Mutating a nanobody against NusG

The target is the transcription termination/antitermination protein NusG from a Planctomycetota bacterium.

Target sequence: MPLSWYFLRVQVGREERIRKSLVARVKQSGLDERVAQVIVPTEEVAEVREGKRRIRKRKLYPGYLMMQADLSDEVWFTLRETPGFGDFVGARSAPTPMSDEEVENVLGRMRASKDQPKMSVQFQKGDRVKIKQGPFENMDGVVEEVHPEKGTLEVAVTIFGRSTPVSLGYWEVESI

Starting nanobody: EVQLVESGGGLVQAGGSLRLSCVASGIIISLHVMAWYRQPPGNERDWVATIILSSTDYADSVKGRFTVSRDNAKNTLYLQMNSLEPEDTATYYCWDANTEIWGQGTLVTVSS

Computed backbone of the complex, before any changes:
């Protein structure tokens, strides 16, 4: 049976709860062969907090799920009673399937982010930071430039009354 | 820094048209869920339209009259508003769901 991917609008902030409810309703209703997958599209990103690197998940499309289904009126009528269901994107009588290119782009982004999580942008120009490591430990500075691709910052630190630019990693500072 | 800057609002007679723009910086709008909201005077902010990838979605009150689109090369979100009614009078806001950043809004006034 050919299955297509659809965007499903759901209540923002409740994506995973609604995903679980939809999967349960699919099983209860015997629709397992009509609905193959329900996912919350996410990417993994790296961030630094208090000098520690950690990986977190970030939603690619807040308020939306992706569903791989043979989407018919029967499937729609069964799933619409799920709390937080907002409907499939497109015309109600003819939901718009995602193109193969769009599906490949989204799924590829999810996979690539798990293999090579990129640093999340945590800082912006003008932010005040405290240096947590190195020769400038415990000094305050102001972010002058952010290099998200490298996970580094240019921080202006006042030394002997002069503003001195210092290149620091995200893990070497914290926001004040 | 993420910024969304709306423009194109103004005074228009009922039945008229306006095109709103939202220029984004600090994000790539084609990768985000982008939306328009509006706040009528003295009321709460109401959802108007959303664009996600190539898909668009609209509030029932504007369906058929409003069209959301974007120009990825200009990193700009648009709202084409046709057949305007006095009930469409509101401050219109651009919103990026992924960062939760709002624009400052642009006022649209539709006179009878």
């Amino acid at each position: 049976m050919p299955l297509s991917w659809y965007f499903l609008r759901v209540q923002v902030g409740r994506e995973e709860r609604i995903r679980k409810s939809l999967v349960a309703r699919v099983k209860q209703s015997g629709l397992d062969e009509r609905v193959a997958q329900v996912i919350v599209p996410t990417e993994e990103v790296a961030e630094v907090r208090e000098g520690k690197r950690r990986i977190r998940k970030r939603k690619l499309y807040p308020g939306y799920l992706m569903m791989q289904a043979d989407l018919s009126d029967e499937v729609w009528f069964t799933l619409r009673e799920t709390p937080g269901f907002g409907d499939f994107v497109g015309a109600r009588s003819a939901p718009t399937p995602m193109s193969d290119e769009e599906v490949e782009n989204v799924l590829g982004r999810m996979r690539a982010s798990k293999d090579q999580p990129k640093m999340s942008v945590q800082f912006q120009k003008g932010d005040r930071v405290k240096i947590k490591q190195g020769p400038f430990e415990n000094m305050d500075g102001v972010v002058e430039e952010v290099h998200p691709e490298k996970g580094t910052l240019e921080v202006a630190v006042t030394i002997f009354g002069r503003s001195t630019p210092v290149s620091l990693g995200y893990w070497e500072v914290e926001s004040i | 820094e993420v910024q969304l800057v709306e423009s194109g609002g103004g005074l228009v007679q009922a039945g008229g048209s306006l095109r709103l723009s939202c220029v984004a910086s600090g994000i790539i709008i084609s990768l985000h869920v982008m939306a328009w909201y509006r706040q009528p005077p003295g009321n709460e902010r109401d959802w108007v339209a959303t664009i996600i990838l190539s898909s668009t979605d609209y509030a029932d009150s504007v369906k058929g009259r409003f069209t959301v689109s974007r120009d990825n090369a200009k990193n700009t979100l648009y709202l084409q508003m046709n057949s305007l009614e006095p009930e469409d009078t509101a401050t219109y806001y651009c919103w990026d769901a992924n960062t939760e950043i709002w624009g400052q809004g642009t006022l649209v006034t539709v006179s009878s």

The starting design leans on CDR2. Its Ile52 and Leu53 rest against the target's Phe7 and Tyr61, while its Ser54 hydrogen-bonds to target Glu102 through both backbone and side chain. The nanobody's Val33, Thr50 and Ile52 meet target Tyr64. In CDR3, Ala97 and Asn98 lie against target Pro62.

Numbering runs sequentially along each chain, without an antibody scheme. All structures and binding outcomes here are computed predictions, not measurements. Each mutant is built from, and compared with, the best design so far: the incumbent.

1. The D57Q and N98Q mutant is modelled as a far weaker binder. In the incumbent, Asp57 only grazes target Arg9, while Asn98 hydrogen-bonds to the backbone of target Leu60. The longer glutamine may not preserve that bond, but the mutant has no reliable placement to confirm this.

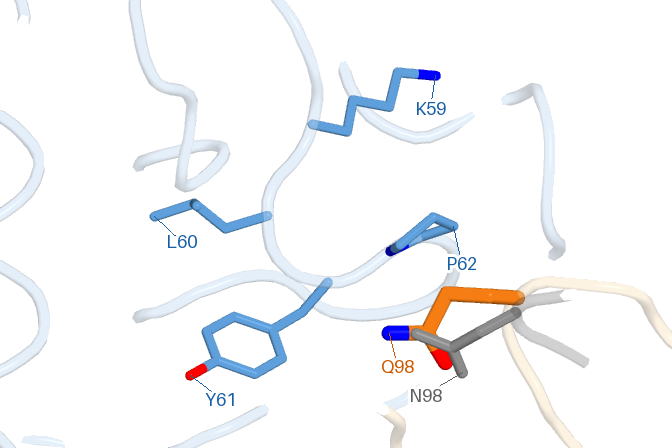
N98Q beside target Lys59, Leu60, Tyr61 and Pro62, with the old side chain gray, the new one orange and target residues blue. Each close-up shows one of several predicted models, with close polar atoms joined by dashes; the text follows the consensus of the predictions, so the two can differ.

2. The predicted outcome of I52S with S54E is a large loss of binding. No convincing complex forms, and either mutation could be responsible. Serine removes hydrophobic bulk from beside the target's aromatic rings, while glutamate puts a negative charge next to target Glu102.

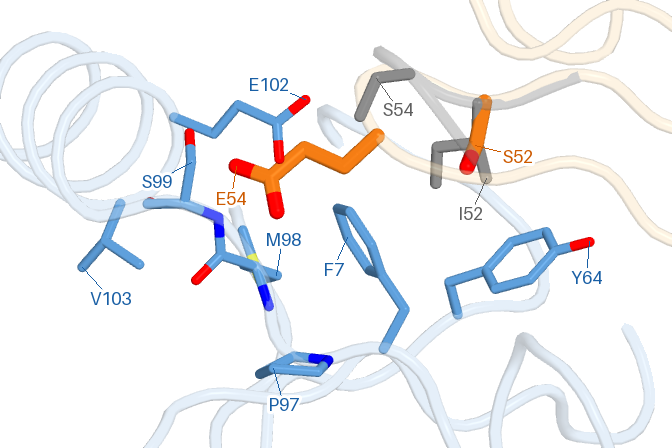
I52S and S54E, laid onto the earlier pose, near target Phe7, Tyr64 and Glu102.

3. L31V with L53F is expected to weaken binding sharply. The nanobody's Leu31 scarcely reaches the target, but its Leu53 nestles among target Phe7, Tyr61 and Glu102. A rigid ring may fit poorly there, though the mutant's position is too uncertain to tell.

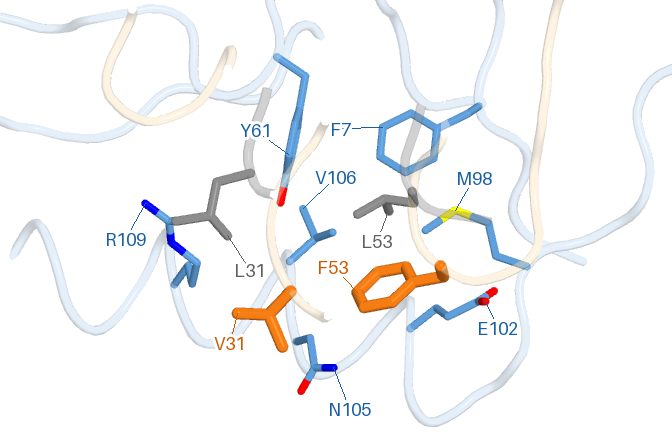
L31V and L53F with target Phe7, Tyr61, Glu102 and Arg109.

4. The A97G and N98Y mutant, modelled with the target, appears to bind far more weakly. It removes a methyl group from beside target Pro62 and replaces the amide that bonds to target Leu60. Without a dependable structure, no replacement contacts can be assigned.

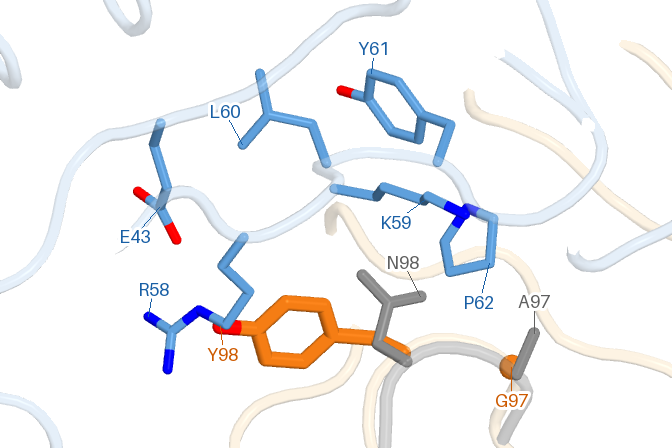
A97G and N98Y, laid onto the earlier pose, near target Glu43, Arg58, Leu60 and Pro62.

5. For V33Y with D57E, the computed result is a steep drop in binding. The compact Val33 sits against target Tyr61 and Tyr64, so a tyrosine might crowd them, while D57E lengthens a side chain that hardly engages. The mutant cannot be placed with confidence, leaving the cause open.

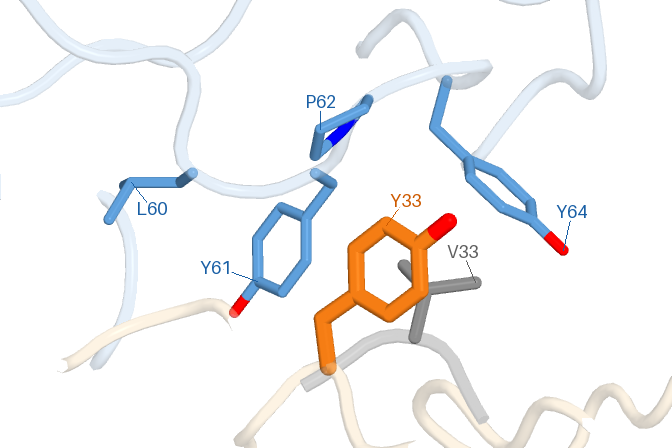
V33Y beside target Leu60, Tyr61, Pro62 and Tyr64.

6. S55F is expected to improve binding. The nanobody's Ser55 has no consistent partner, whereas phenylalanine reaches target Phe7, Val89, Thr96 and Met98. Covering this largely hydrophobic patch probably explains the gain, even though nanobody Lys63 now lies near the similarly charged target Arg92. This mutant becomes the incumbent.

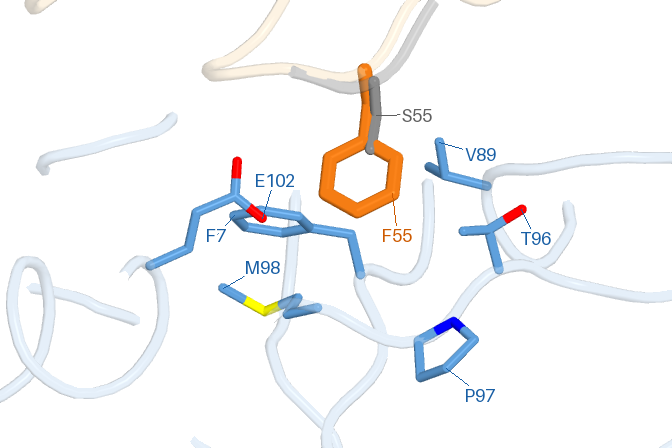
S55F among target Phe7, Val89, Thr96 and Met98.

7. Modelling suggests that the T50Y and L53I mutant is a much weaker binder. Tyrosine adds bulk where Thr50 already meets target Tyr64, and isoleucine shifts the branch point of a side chain resting on target Phe7 and Tyr61. Either could spoil the fit, and no trustworthy arrangement emerges.

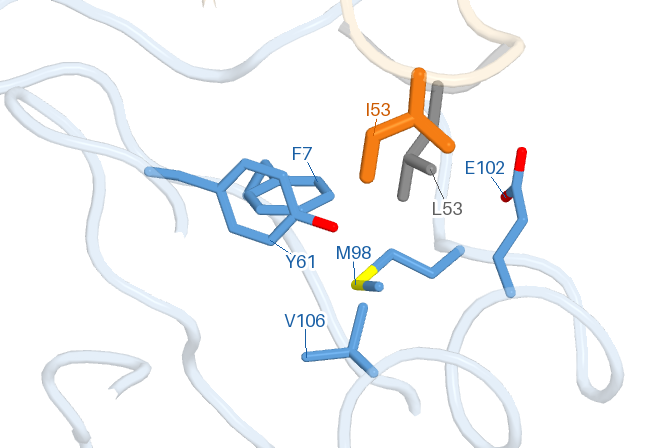
L53I beside target Phe7, Tyr61 and Glu102.

8. The predicted outcome of V33A with I52L is a loss of binding. Leu52 keeps isoleucine's aromatic partners, but the shorter Ala33 no longer reaches target Tyr64. Elsewhere, nanobody Leu53 loses target Tyr61, and Asn98 lets go of target Leu60 and Pro62. New contacts from the nanobody's Val2 and Asp57 apparently fail to compensate.

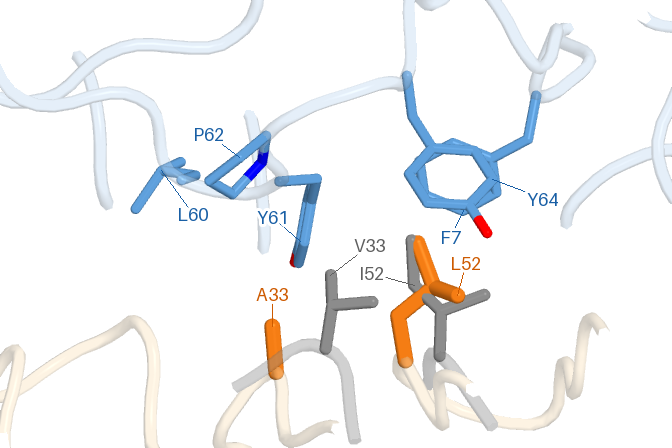
V33A and I52L with target Phe7, Tyr61 and Tyr64.

9. A97G alone is expected to leave binding about as it is. Alanine rests on target Pro62 and glycine merely brushes it, suggesting that the methyl group contributes little. The incumbent keeps Ala97.

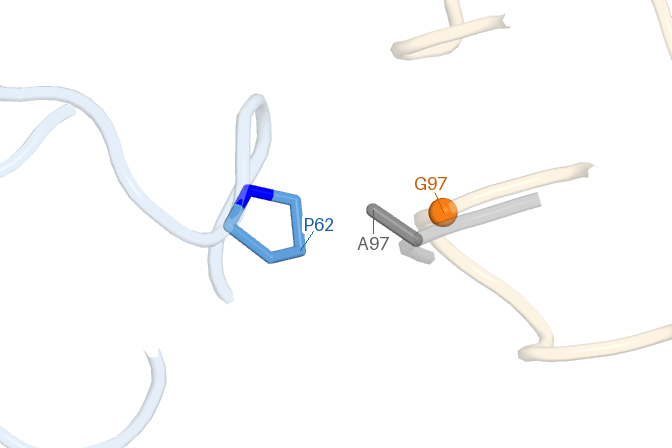
A97G next to target Pro62.

10. The N98Y mutant is modelled as a far weaker binder. It gives up the asparagine that bonds to target Leu60 and touches Pro62, and it finds no credible position. The larger ring may be hard to accommodate in this version of the nanobody.

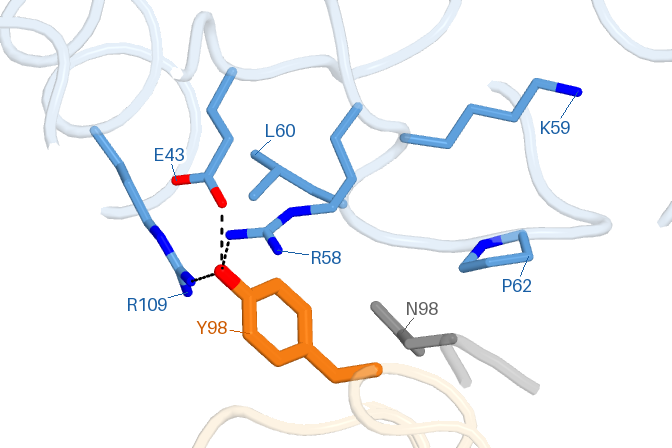
N98Y near target Glu43, Arg58, Leu60 and Pro62.

11. For L53I with S54M, the computed result is a large loss of binding. Ile53 retains target Phe7 and Tyr61 but loses Glu102. Met54 lies against that glutamate without either of serine's hydrogen bonds, plausibly a poor trade beside a charged group.

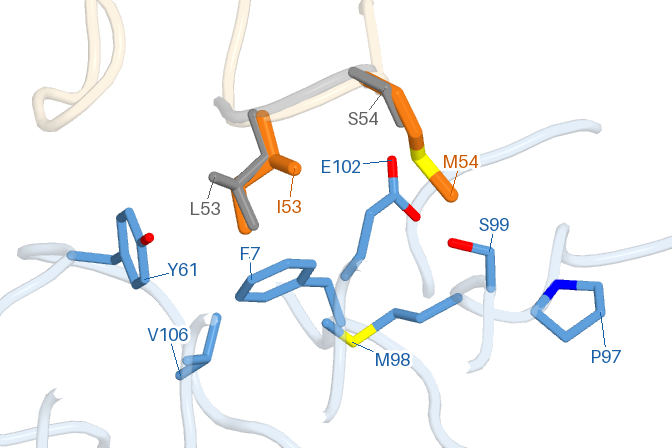
L53I and S54M with target Phe7, Tyr61 and Glu102.

12. S54G with D57L is expected to weaken binding greatly. Gly54 makes only glancing contact with target Glu102. Asp57, which in this incumbent forms a salt bridge with target Arg9, becomes a leucine that just skims target Tyr64. Both losses of polar contact may contribute.

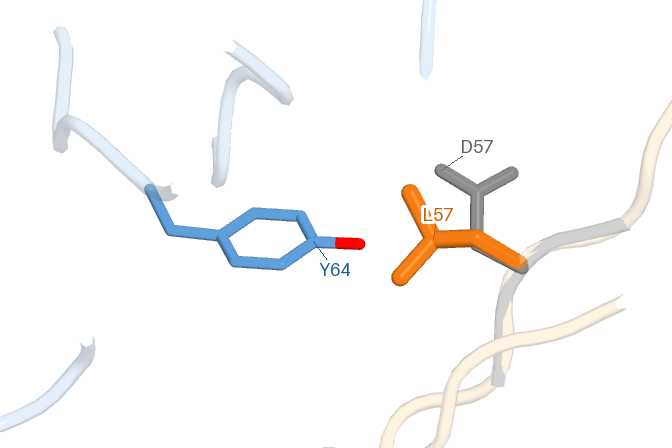
D57L near target Tyr64, with the old binder laid onto the new pose.

13. The L31E and F55H mutant, modelled with the target, appears to be a stronger binder. His55 keeps phenylalanine's contacts and adds a hydrogen bond to target Glu102, so a polar ring seems well suited here. Glu31 touches target Arg109 more lightly than leucine does. The new bond is a plausible explanation, but neither mutation is tested alone. Both carry forward.

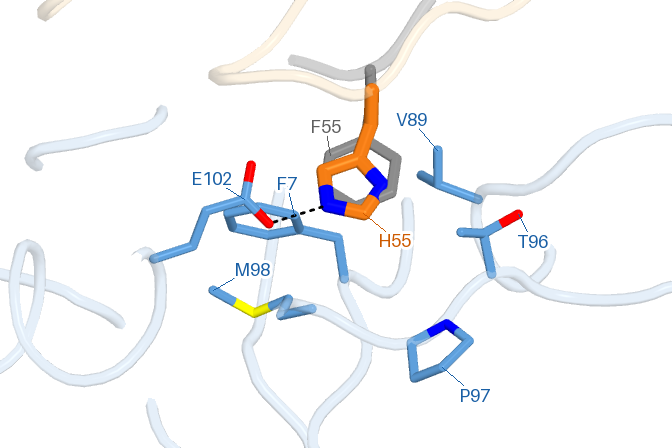
F55H among target Phe7, Val89, Thr96, Met98 and Glu102.

14. The predicted outcome of A97G with N98Y on this incumbent is a gain in binding. Gly97, like the alanine it replaces, only grazes target Pro62. Tyr98 trades asparagine's contacts for packing against target Glu43, Arg58 and Leu60, a hydrogen bond to Glu43 and a backbone bond to Arg58. Nanobody Thr50 and Asp57 gain hydrogen bonds to target Tyr64, while His55 loses target Met98. The same pair fares badly in mutant 4, so the intervening changes at nanobody positions 31 and 55 seem to matter, though the contacts do not show how. Both mutations are kept.

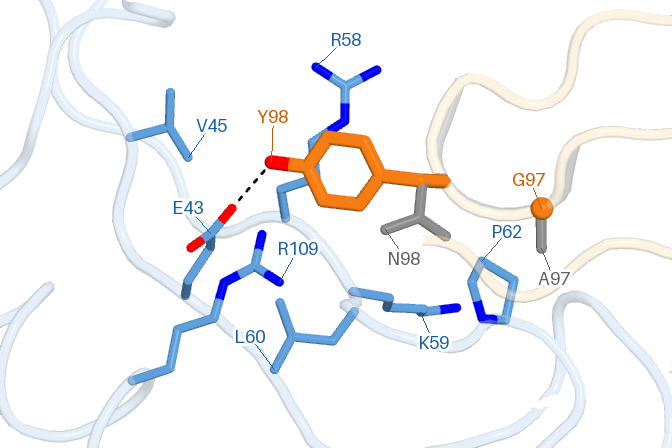
A97G and N98Y near target Glu43, Arg58, Leu60 and Pro62, with the old binder laid onto the new pose.

15. T50D with I52M is expected to weaken binding severely. Asp50 gains a salt bridge with target Arg9, and Met52 keeps the same aromatic neighbours. However, nanobody Ser54 loses both bonds to target Glu102 and His55 leaves target Phe7, suggesting that the pair unsettles the rest of CDR2.

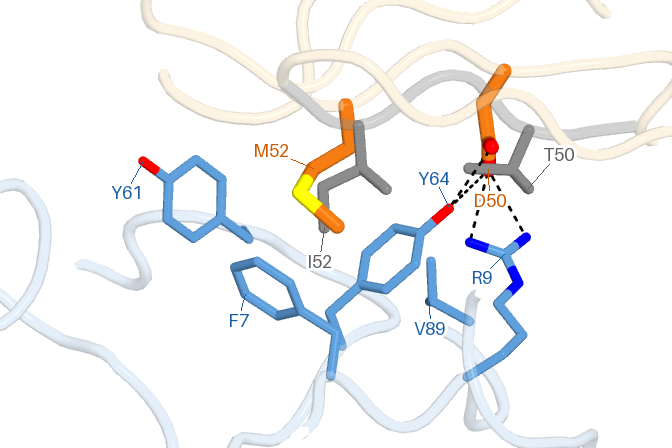
T50D and I52M with target Phe7, Arg9, Tyr61 and Tyr64.

The best design is mutant 14, which carries L31E, S55H, A97G and N98Y. It has a confidently modelled interface and is predicted to bind far better than the starting nanobody.

Final sequence: EVQLVESGGGLVQAGGSLRLSCVASGIIISEHVMAWYRQPPGNERDWVATIILSHTDYADSVKGRFTVSRDNAKNTLYLQMNSLEPEDTATYYCWDGYTEIWGQGTLVTVSS

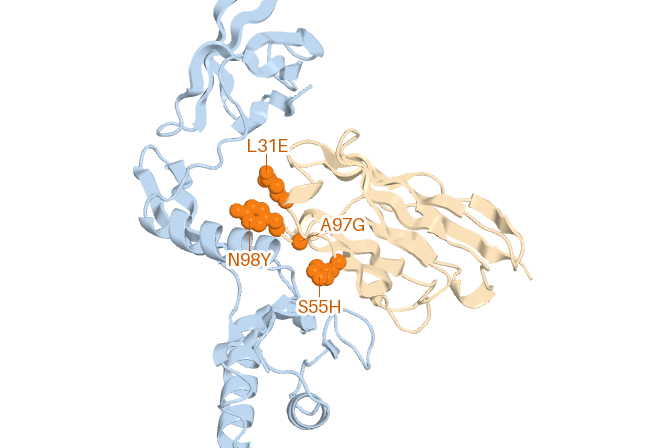
The final complex, with the target pale blue, the nanobody pale orange and side chains that differ from the start as orange spheres.

Against this target, the predictions favor aliphatic side chains on the aromatic surface of Phe7, Tyr61 and Tyr64, supplied by the nanobody's Val33, Ile52 and Leu53. They also favor a ring at nanobody position 55, covering target Phe7, Val89 and Thr96, with histidine offering a bond to Glu102 as well.

Around that core, the preferred partners are polar: Ser54 for target Glu102, Thr50 for target Tyr64 and Asp57 for target Arg9. The nanobody's Trp47, Asp60 and Trp95 add contacts but are untested. Tyr98 extends the interface to target Glu43 and Arg58, although it is favored only alongside Gly97, Glu31 and His55.

The changes to avoid, judging from paired mutations, are resizing or reshaping the nanobody's aliphatic core, replacing Thr50 or Asp57, and giving up Ser54's hydrogen bonds to target Glu102, even in exchange for a new salt bridge.